# Nanobody side-chain changes at the surface of an RNase P protein

The target is the ribonuclease P protein component from Bacteroidota: MTSRATFKRKEKLKSRKTIQKLFNEGKSFSNFPIKAIYLPVEKQDFALKAGFAVSSKNFKKAVERNRVKRLMRESYRVQKNYLSEQLISTGQQLVVFFIYTSKELPDYHQVFQQMQIVLERIGKAIAAK

The starting nanobody is: QVQLVESGGGLVQAGDSLRLSCAASGRTFDAEPMGWFRQALGKEREFVAVINAFVGLTYYTDSVKGRFTISRDNAKNTVYLQMNSLKPEDTAVYYCARSDSGSLRGHDKESTYDYWGQGTQVTVSS

A model of the two together, with the target as the first chain:
Amino acid sequence: MTSRATFKRKEKLKSRKTIQKLFNEGKSFSNFPIKAIYLPVEKQDFALKAGFAVSSKNFKKAVERNRVKRLMRESYRVQKNYLSEQLISTGQQLVVFFIYTSKELPDYHQVFQQMQIVLERIGKAIAAK
Amino acid sequence: QVQLVESGGGLVQAGDSLRLSCAASGRTFDAEPMGWFRQALGKEREFVAVINAFVGLTYYTDSVKGRFTISRDNAKNTVYLQMNSLKPEDTAVYYCARSDSGSLRGHDKESTYDYWGQGTQVTVSS
């Protein structure tokens, strides 16, 4: 199996309309320190699109918020291909938003472990159809 | 620990305006929906309005559209309900509610909200 751990422009959830639909209709769960909101969609240019957020109330310095976002994006980037391959194989498309909910700066190991669990939960939830 | 405290209720005349406030304490995030429900004497608690400030989405029950406006002051962690053109039928105890969900899915159902305030009485006389 050959997988590329990239995170390209087409994999980034940027559409305001789609983000609003996700937060309006999506299912959500928390796996501290990550909250995930996800929604199956129709007719998008890539099987899996993701967005990331960090609360400015929890981190007042922009450098801290950017660091947390980078750690979340990196942990997602290296683990997402299993889920995106599952979606491709079943003809499904999904949008997801990940929100960091802790006040403490994470280390990469913690974010990596919890992102793995979150992605597995999403994969199981959409496979049950 | 999340606590919600409503204020701003009172006795007013039909046609008046009133602004309710809900101060949230504890950990909160802008993407967590916050809203208002109301319960008139002898009736079940019903949905009034909800906001997800992170994405700028709001919903209102039909009977208040155009008269009520929900908003959030993120700096003060406070949600407001501006109630204009009040009618006697708006008389109720108003409850602030918060969901741990990031989604507005099912926003009109009590069961989707995890935290509730103690309520504030609004009485509109004719």

The target site combines a helix (Gln20, Phe23, Asn24, Glu25), neighbouring strands (Lys27, Ser28, Lys35, Ile37, Ala53, Phe97, Ile99) and loops (Gly26, Ser55, Lys57, Thr101). At the start, the nanobody's CDR2 rests Phe54 against target Phe23, Ala53 and Phe97. Its CDR1 pairs Glu32 with target Lys35, and its CDR3 hydrogen-bonds to the backbone at the end of the target helix.

All structures and outcomes here are computed predictions about the interface, untested by experiment. Numbering runs sequentially along each chain, without an antibody scheme. Each round modifies the best design so far, called the reference, and is compared with it.

## Round 1: Phe54Trp/Val55Phe/Ser101His

The predicted effect of Phe54Trp/Val55Phe/Ser101His is negative, so the starting design remains the reference. Binder Trp54 keeps target Ala53 but loses the packing that phenylalanine had with target Phe23 and Phe97. Binder Phe55 reaches target Ile19 while giving up a backbone hydrogen bond to target Gln20, and binder His101 preserves the bond to target Ser28. Two larger neighbours may keep CDR2 from seating well.

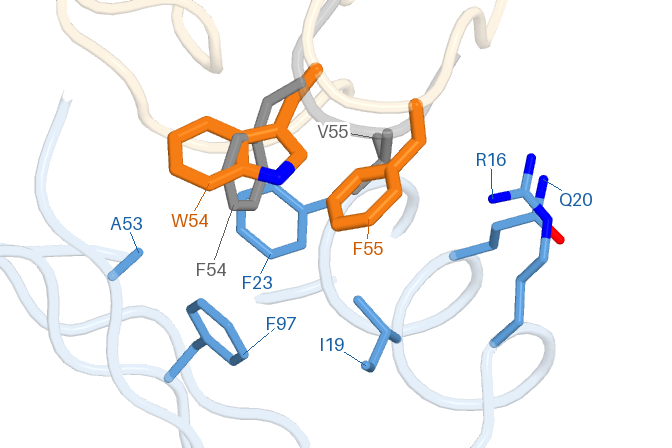
Phe54Trp and Val55Phe near target Ile19, Phe23, Ala53 and Phe97, with old side chains gray, new ones orange and target residues blue. Here and below, any dashes link polar atoms that lie close in one sampled model; a bond that most other predictions lack is treated as absent in the text.

## Round 2: Asp30Glu/Ser103Lys

Asp30Glu/Ser103Lys is expected to hurt badly and is dropped. In the reference, binder Asp30 only grazes target Lys57, whereas binder Ser103 hydrogen-bonds to the backbone of target Phe23 and Gly26. The variant cannot be placed reliably, so its contacts are unknown. A long lysine plausibly does not fit where a small hydroxyl meets the main chain.

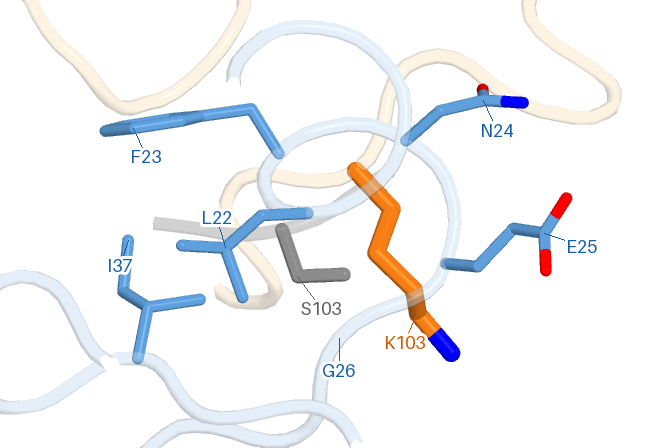
Ser103Lys beside target Leu22 through Gly26 and Ile37.

## Round 3: Ala31Val/Asn52Gln/Lys109Asp

Ala31Val/Asn52Gln/Lys109Asp is expected to help, and all three changes enter the reference. Binder Val31 packs against target Ile99, which alanine only brushed. Binder residue 52 stays marginal to target Phe23, and binder residue 109 has no lasting contact in either form.

Elsewhere, binder Leu57 and Ser103 settle against target Phe23, although hydrogen bonds to target Gln20 and Ser28 are lost. Better nonpolar packing may explain the gain, but no single change can take the credit.

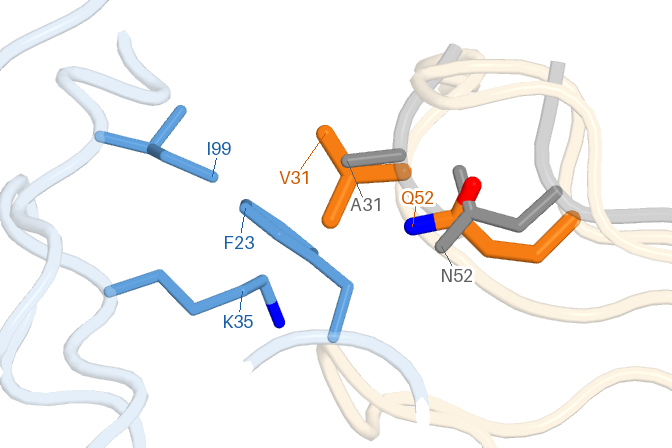
Ala31Val and Asn52Gln with target Phe23, Lys35 and Ile99.

## Round 4: Ser103Phe/Leu104Phe

For Ser103Phe/Leu104Phe, the predicted effect is strongly negative, and the reference stands. Binder Ser103 had touched target Phe23 and bonded to the backbone of target Gly26, while binder Leu104 made a main-chain hydrogen bond with target Phe23. No dependable binding geometry emerges. Removing the hydroxyl and adding two rings could prevent the backbones from approaching.

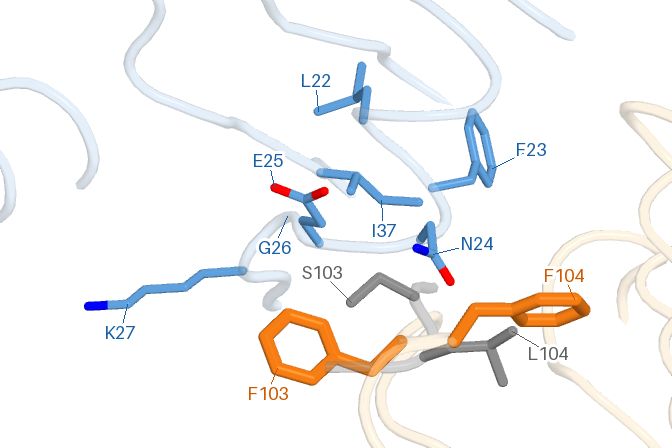
Ser103Phe and Leu104Phe along target Leu22 through Lys27.

## Round 5: Leu57Asn/Ser103Asn

Leu57Asn/Ser103Asn is expected to hurt considerably and is discarded. Binder Leu57 had lain against target Phe23 and Asn24, and the variant has no convincing placement. Asparagine is less suited to nonpolar packing at binder position 57. At 103 it can still hydrogen-bond in principle, but its amide may lack the geometry to reach target Gly26 as serine does.

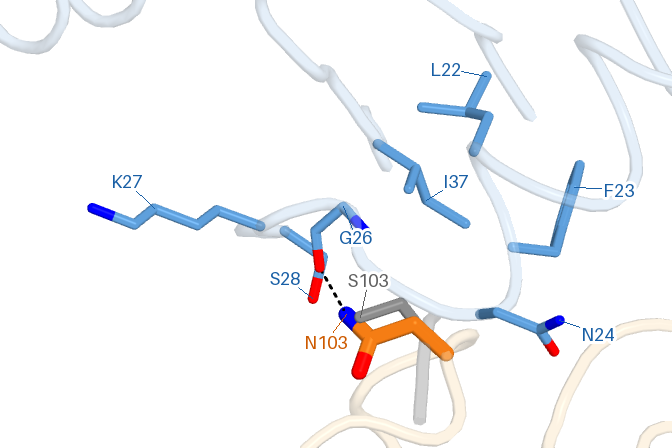
Ser103Asn near target Phe23, Gly26, Ser28 and Ile37.

## Round 6: Phe54Ile/Ser103Phe

Phe54Ile/Ser103Phe has a large negative predicted effect and is not kept. It removes both the binder ring lying against target Phe23 and Ala53 and the hydroxyl bonded to target Gly26. The resulting complex is too uncertain to read, but disturbing CDR2 and CDR3 together is a likely cause.

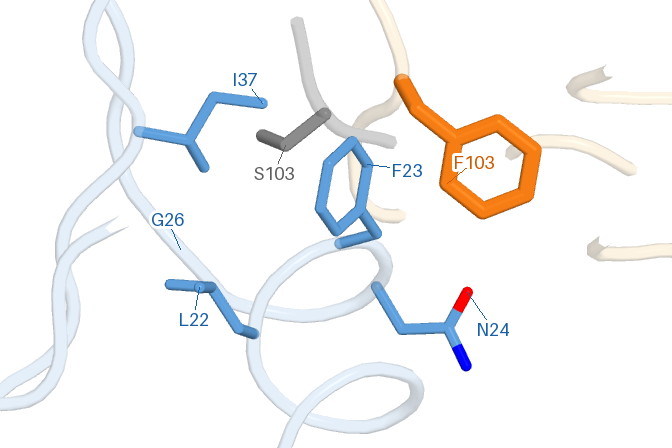
Ser103Phe with target Leu22, Phe23, Gly26 and Ile37.

## Round 7: Tyr59Ser/Gly102Trp

Tyr59Ser/Gly102Trp is expected to hurt a great deal, leaving the reference in place. Shortening binder Tyr59 removes its hydrogen bond and packing with target Asn24. Binder Trp102 spreads over target Phe23, Lys35, Ile99 and Thr101, but lacks the backbone bond that glycine made to target Ser28.

Nearby, binder Ser103 and Arg105 also lose some packing. The indole may displace CDR3, the tyrosine may be important, or both. Added contact alone does not ensure a better prediction.

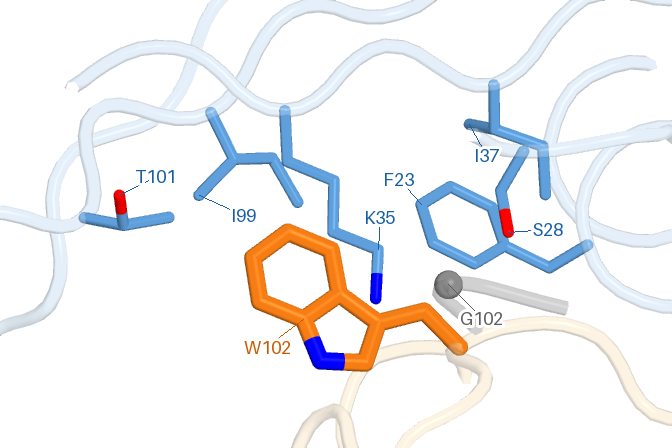
Gly102Trp among target Phe23, Ser28, Lys35, Ile99 and Thr101.

## Round 8: Val31Ala/Leu57Arg/Asp100Gln

The predicted effect of Val31Ala/Leu57Arg/Asp100Gln is sharply negative, and the set is dropped. Binder Ala31 hardly reaches target Ile99. Binder Arg57 only skims target Asn24, where leucine packed against both it and target Phe23. Binder Gln100 retains the backbone bond to target Lys35. Lost nonpolar packing is the simplest reading, with charged arginine probably a poor substitute on the helix.

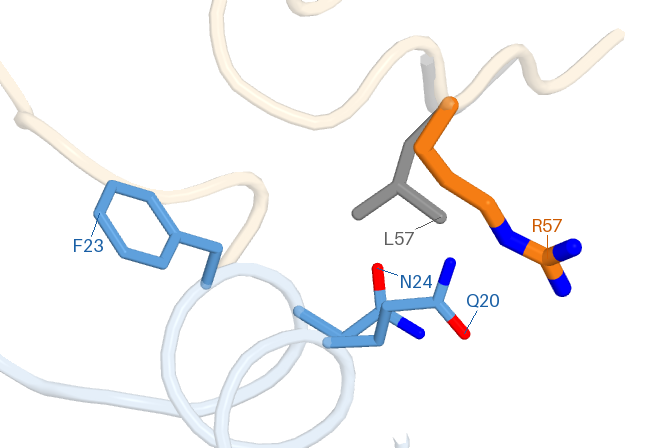
Leu57Arg beside target Gln20, Phe23 and Asn24.

## Round 9: Phe29Asp/Val55Thr

With Phe29Asp/Val55Thr, the predicted effect is positive, and this becomes the reference. Binder Phe29 touched target Ser55 and Ile99 at the start but has no stable partner going into this round. Aspartate there forms a salt bridge with target Lys35. Binder Thr55, similar in shape to valine, keeps the contact with target Phe23, while binder Leu57 shifts from that ring to target Gln20.

Trading an idle aromatic for a complementary charge looks like the main benefit, though it is not tested alone.

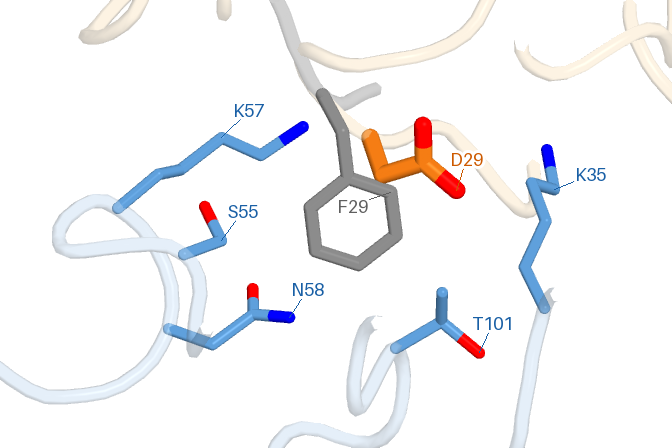
Phe29Asp with target Lys35, Ser55, Lys57 and Thr101.

## Round 10: Gly102Asn/Arg105Gln

Gly102Asn/Arg105Gln is expected to hurt severely and is set aside. Binder Arg105 had bonded to the backbone of target Asn24 and Glu25 and packed against target Glu25 and Lys27, despite sharing the lysine's charge. The variant yields no trustworthy arrangement. Arginine's contacts may outweigh that repulsion, or a polar amide at binder position 102 may suit the nearby nonpolar surface poorly.

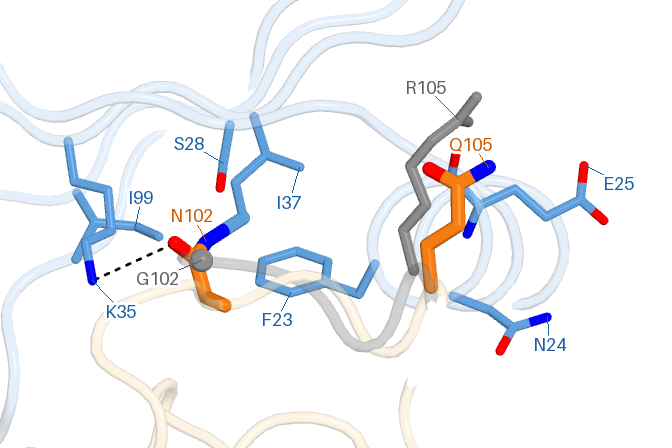
Gly102Asn and Arg105Gln near target Phe23, Asn24, Glu25, Ser28 and Ile37.

## Round 11: Val31Ala/Leu57Ile

The predicted effect of Val31Ala/Leu57Ile is roughly neutral, so the reference is unchanged. Binder Ile57 meets target Gln20 as leucine did. Binder Ala31 loosens the contact with target Ile99, but new interactions may compensate, including a salt bridge from binder Asp30 to target Lys57. Alanine's tolerance here points toward arginine as the problem in round 8, although the background differs.

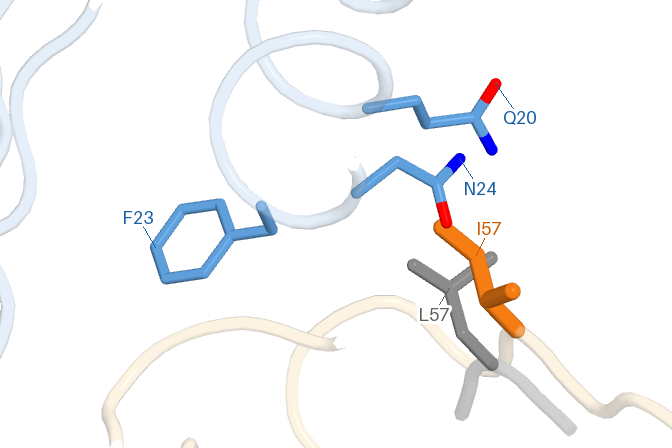
Leu57Ile next to target Gln20, Phe23 and Asn24.

## Round 12: Thr55Gln/Leu104Trp/Arg105Lys

Thr55Gln/Leu104Trp/Arg105Lys carries a strongly negative predicted effect and is rejected. In the reference, binder Thr55 touches target Phe23, and binder residues 104 and 105 pair their main chain with target Phe23 and Asn24. The variant's position is unresolved. Since lysine preserves the charge, suspicion falls on added bulk or the missing guanidinium group.

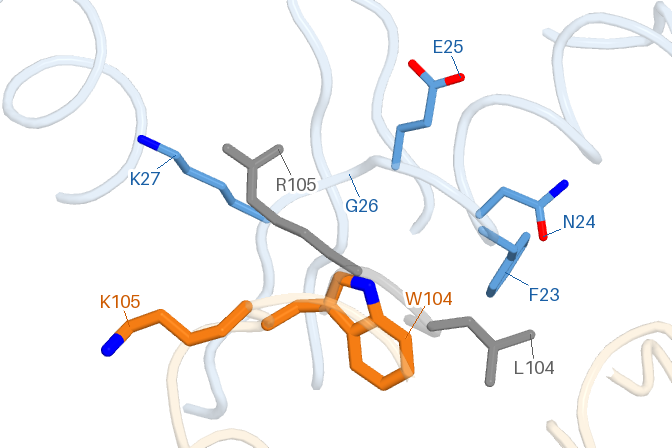
Leu104Trp and Arg105Lys, laid onto the earlier design's pose, beside target Phe23 through Lys27.

## Round 13: Thr28Gly/Asp30Asn

Thr28Gly/Asp30Asn is expected neither to help nor to hurt appreciably, and is not adopted. Binder Gly28 bonds to target Lys57 through its backbone in place of threonine's side-chain bond. Binder Asn30 loses the bond to target Ser55, but binder Asp29 now packs there. This edge of CDR1 seems able to rearrange at little cost.

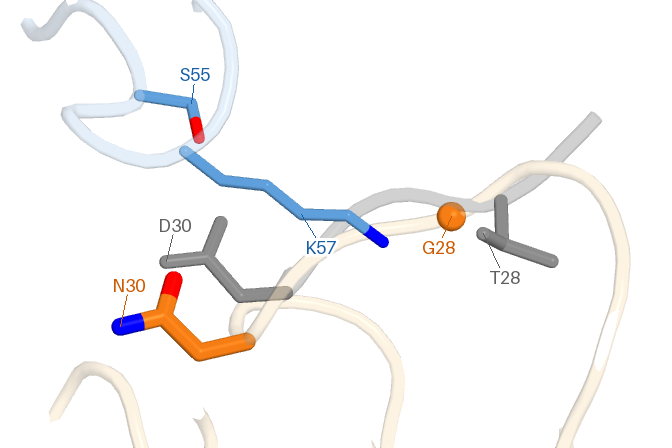
Thr28Gly and Asp30Asn with target Ser55 and Lys57.

## Round 14: Thr28Glu/Asp29Leu/Ser103Leu

Thr28Glu/Asp29Leu/Ser103Leu is expected to hurt greatly, so the reference holds. The replaced binder side chains had bonded to target Lys57, Lys35 and Gly26, respectively, and no reliable complex is obtained without them. Leucine can supply neither the salt bridge nor the hydroxyl, and either loss could contribute.

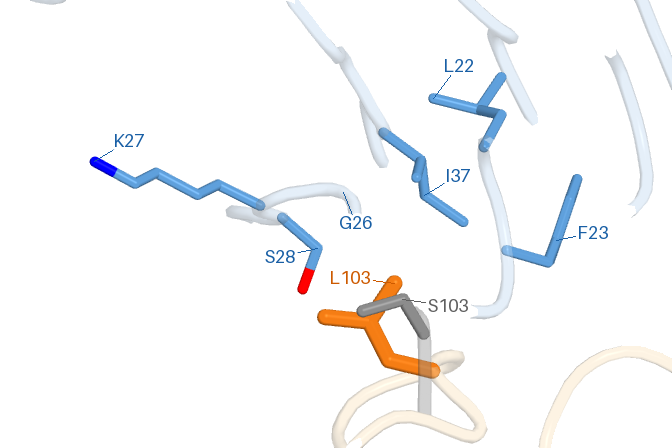
Ser103Leu near target Phe23, Gly26, Lys27 and Ile37.

## Round 15: Asp100Gln/Gly102Leu

Asp100Gln/Gly102Leu has a positive predicted effect and is carried forward. Binder Leu102 nestles against target Phe23, Lys35, Ile37 and Ile99 while keeping the backbone bond to target Ser28, which tryptophan lost in round 7. Binder Gln100 maintains its backbone bond to target Lys35, and binder Asp30 gains contacts with target Ser55 and Lys57.

Leucine appears to fill space left by glycine without disrupting the loop, though the glutamine may also contribute.

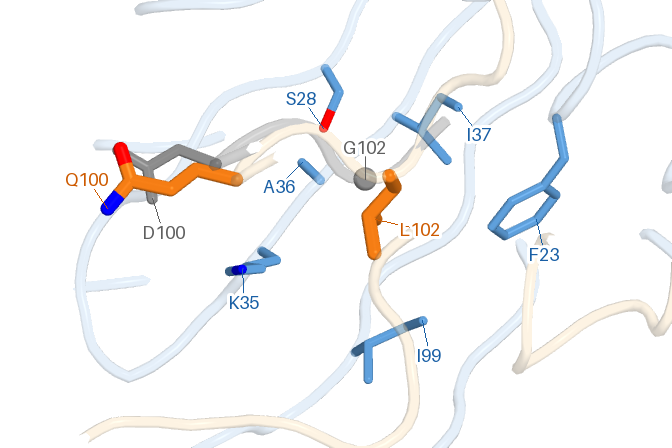
Asp100Gln and Gly102Leu among target Phe23, Ser28, Lys35, Ile37 and Ile99.

## Round 16: Glu32Thr/Leu57Ile/Gln100Asn

Glu32Thr/Leu57Ile/Gln100Asn is expected to hurt and is left out. Binder Thr32 offers target Lys35 a hydrogen bond instead of a salt bridge, binder Asn100 loses its hold on that lysine, and binder Arg98 now brings a positive charge close to it. Binder Ile57 still touches target Gln20, as in the neutral round 11, so poorer pairing around the lysine is the likelier cause.

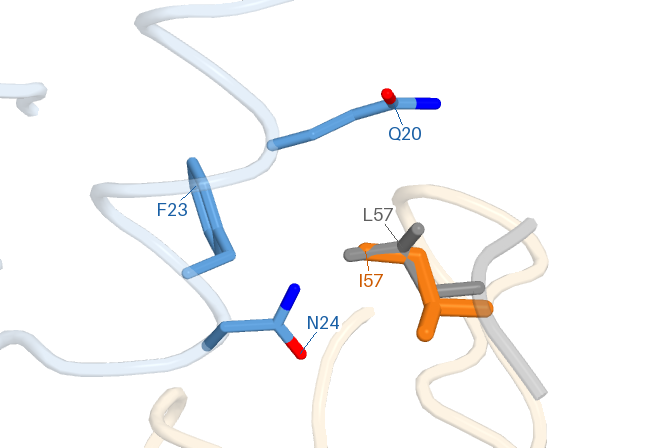
Leu57Ile alongside target Gln20, Phe23 and Asn24.

## The final design and what this target wants

The best design comes from round 15. It carries Phe29Asp/Ala31Val/Asn52Gln/Val55Thr/Asp100Gln/Gly102Leu/Lys109Asp, has a confidently modelled interface, and is predicted to be far better than the start.

Its sequence is: QVQLVESGGGLVQAGDSLRLSCAASGRTDDVEPMGWFRQALGKEREFVAVIQAFTGLTYYTDSVKGRFTISRDNAKNTVYLQMNSLKPEDTAVYYCARSQSLSLRGHDDESTYDYWGQGTQVTVSS

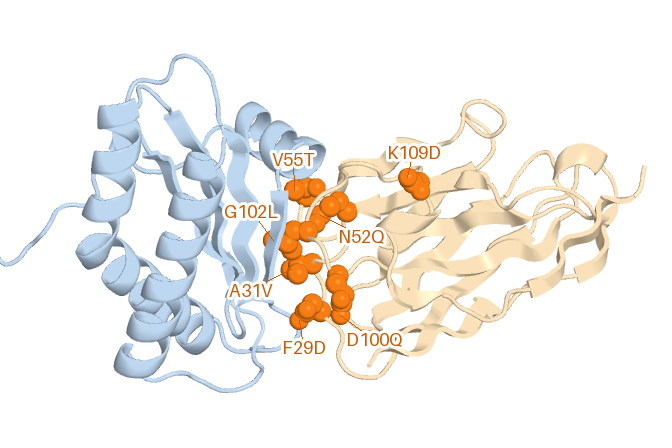
The whole final complex, with the target pale blue, the binder pale orange and side chains that differ from the start as orange spheres.

The predictions favor nonpolar cover for target Phe23 and the adjacent strands: phenylalanine at binder position 54 and leucine at 102, supported by a compact residue at 55. Leucine or isoleucine suits binder position 57, and binder Tyr59 is worth keeping against target Asn24. Around target Lys35, they favor acidic side chains at binder positions 29 and 32, plus a backbone bond from 100.

At the end of the target helix, they favor leaving binder Ser103, Leu104 and Arg105 intact. Every variant that replaces the serine fares far worse, though always alongside other changes. Binder positions 28, 30 and 31 look more forgiving. The substitutions to avoid, as far as these grouped changes show, are larger residues at 103, aromatics at 104, tryptophan or asparagine at 102, polar or charged residues at 57, and any that remove a salt bridge to target Lys35.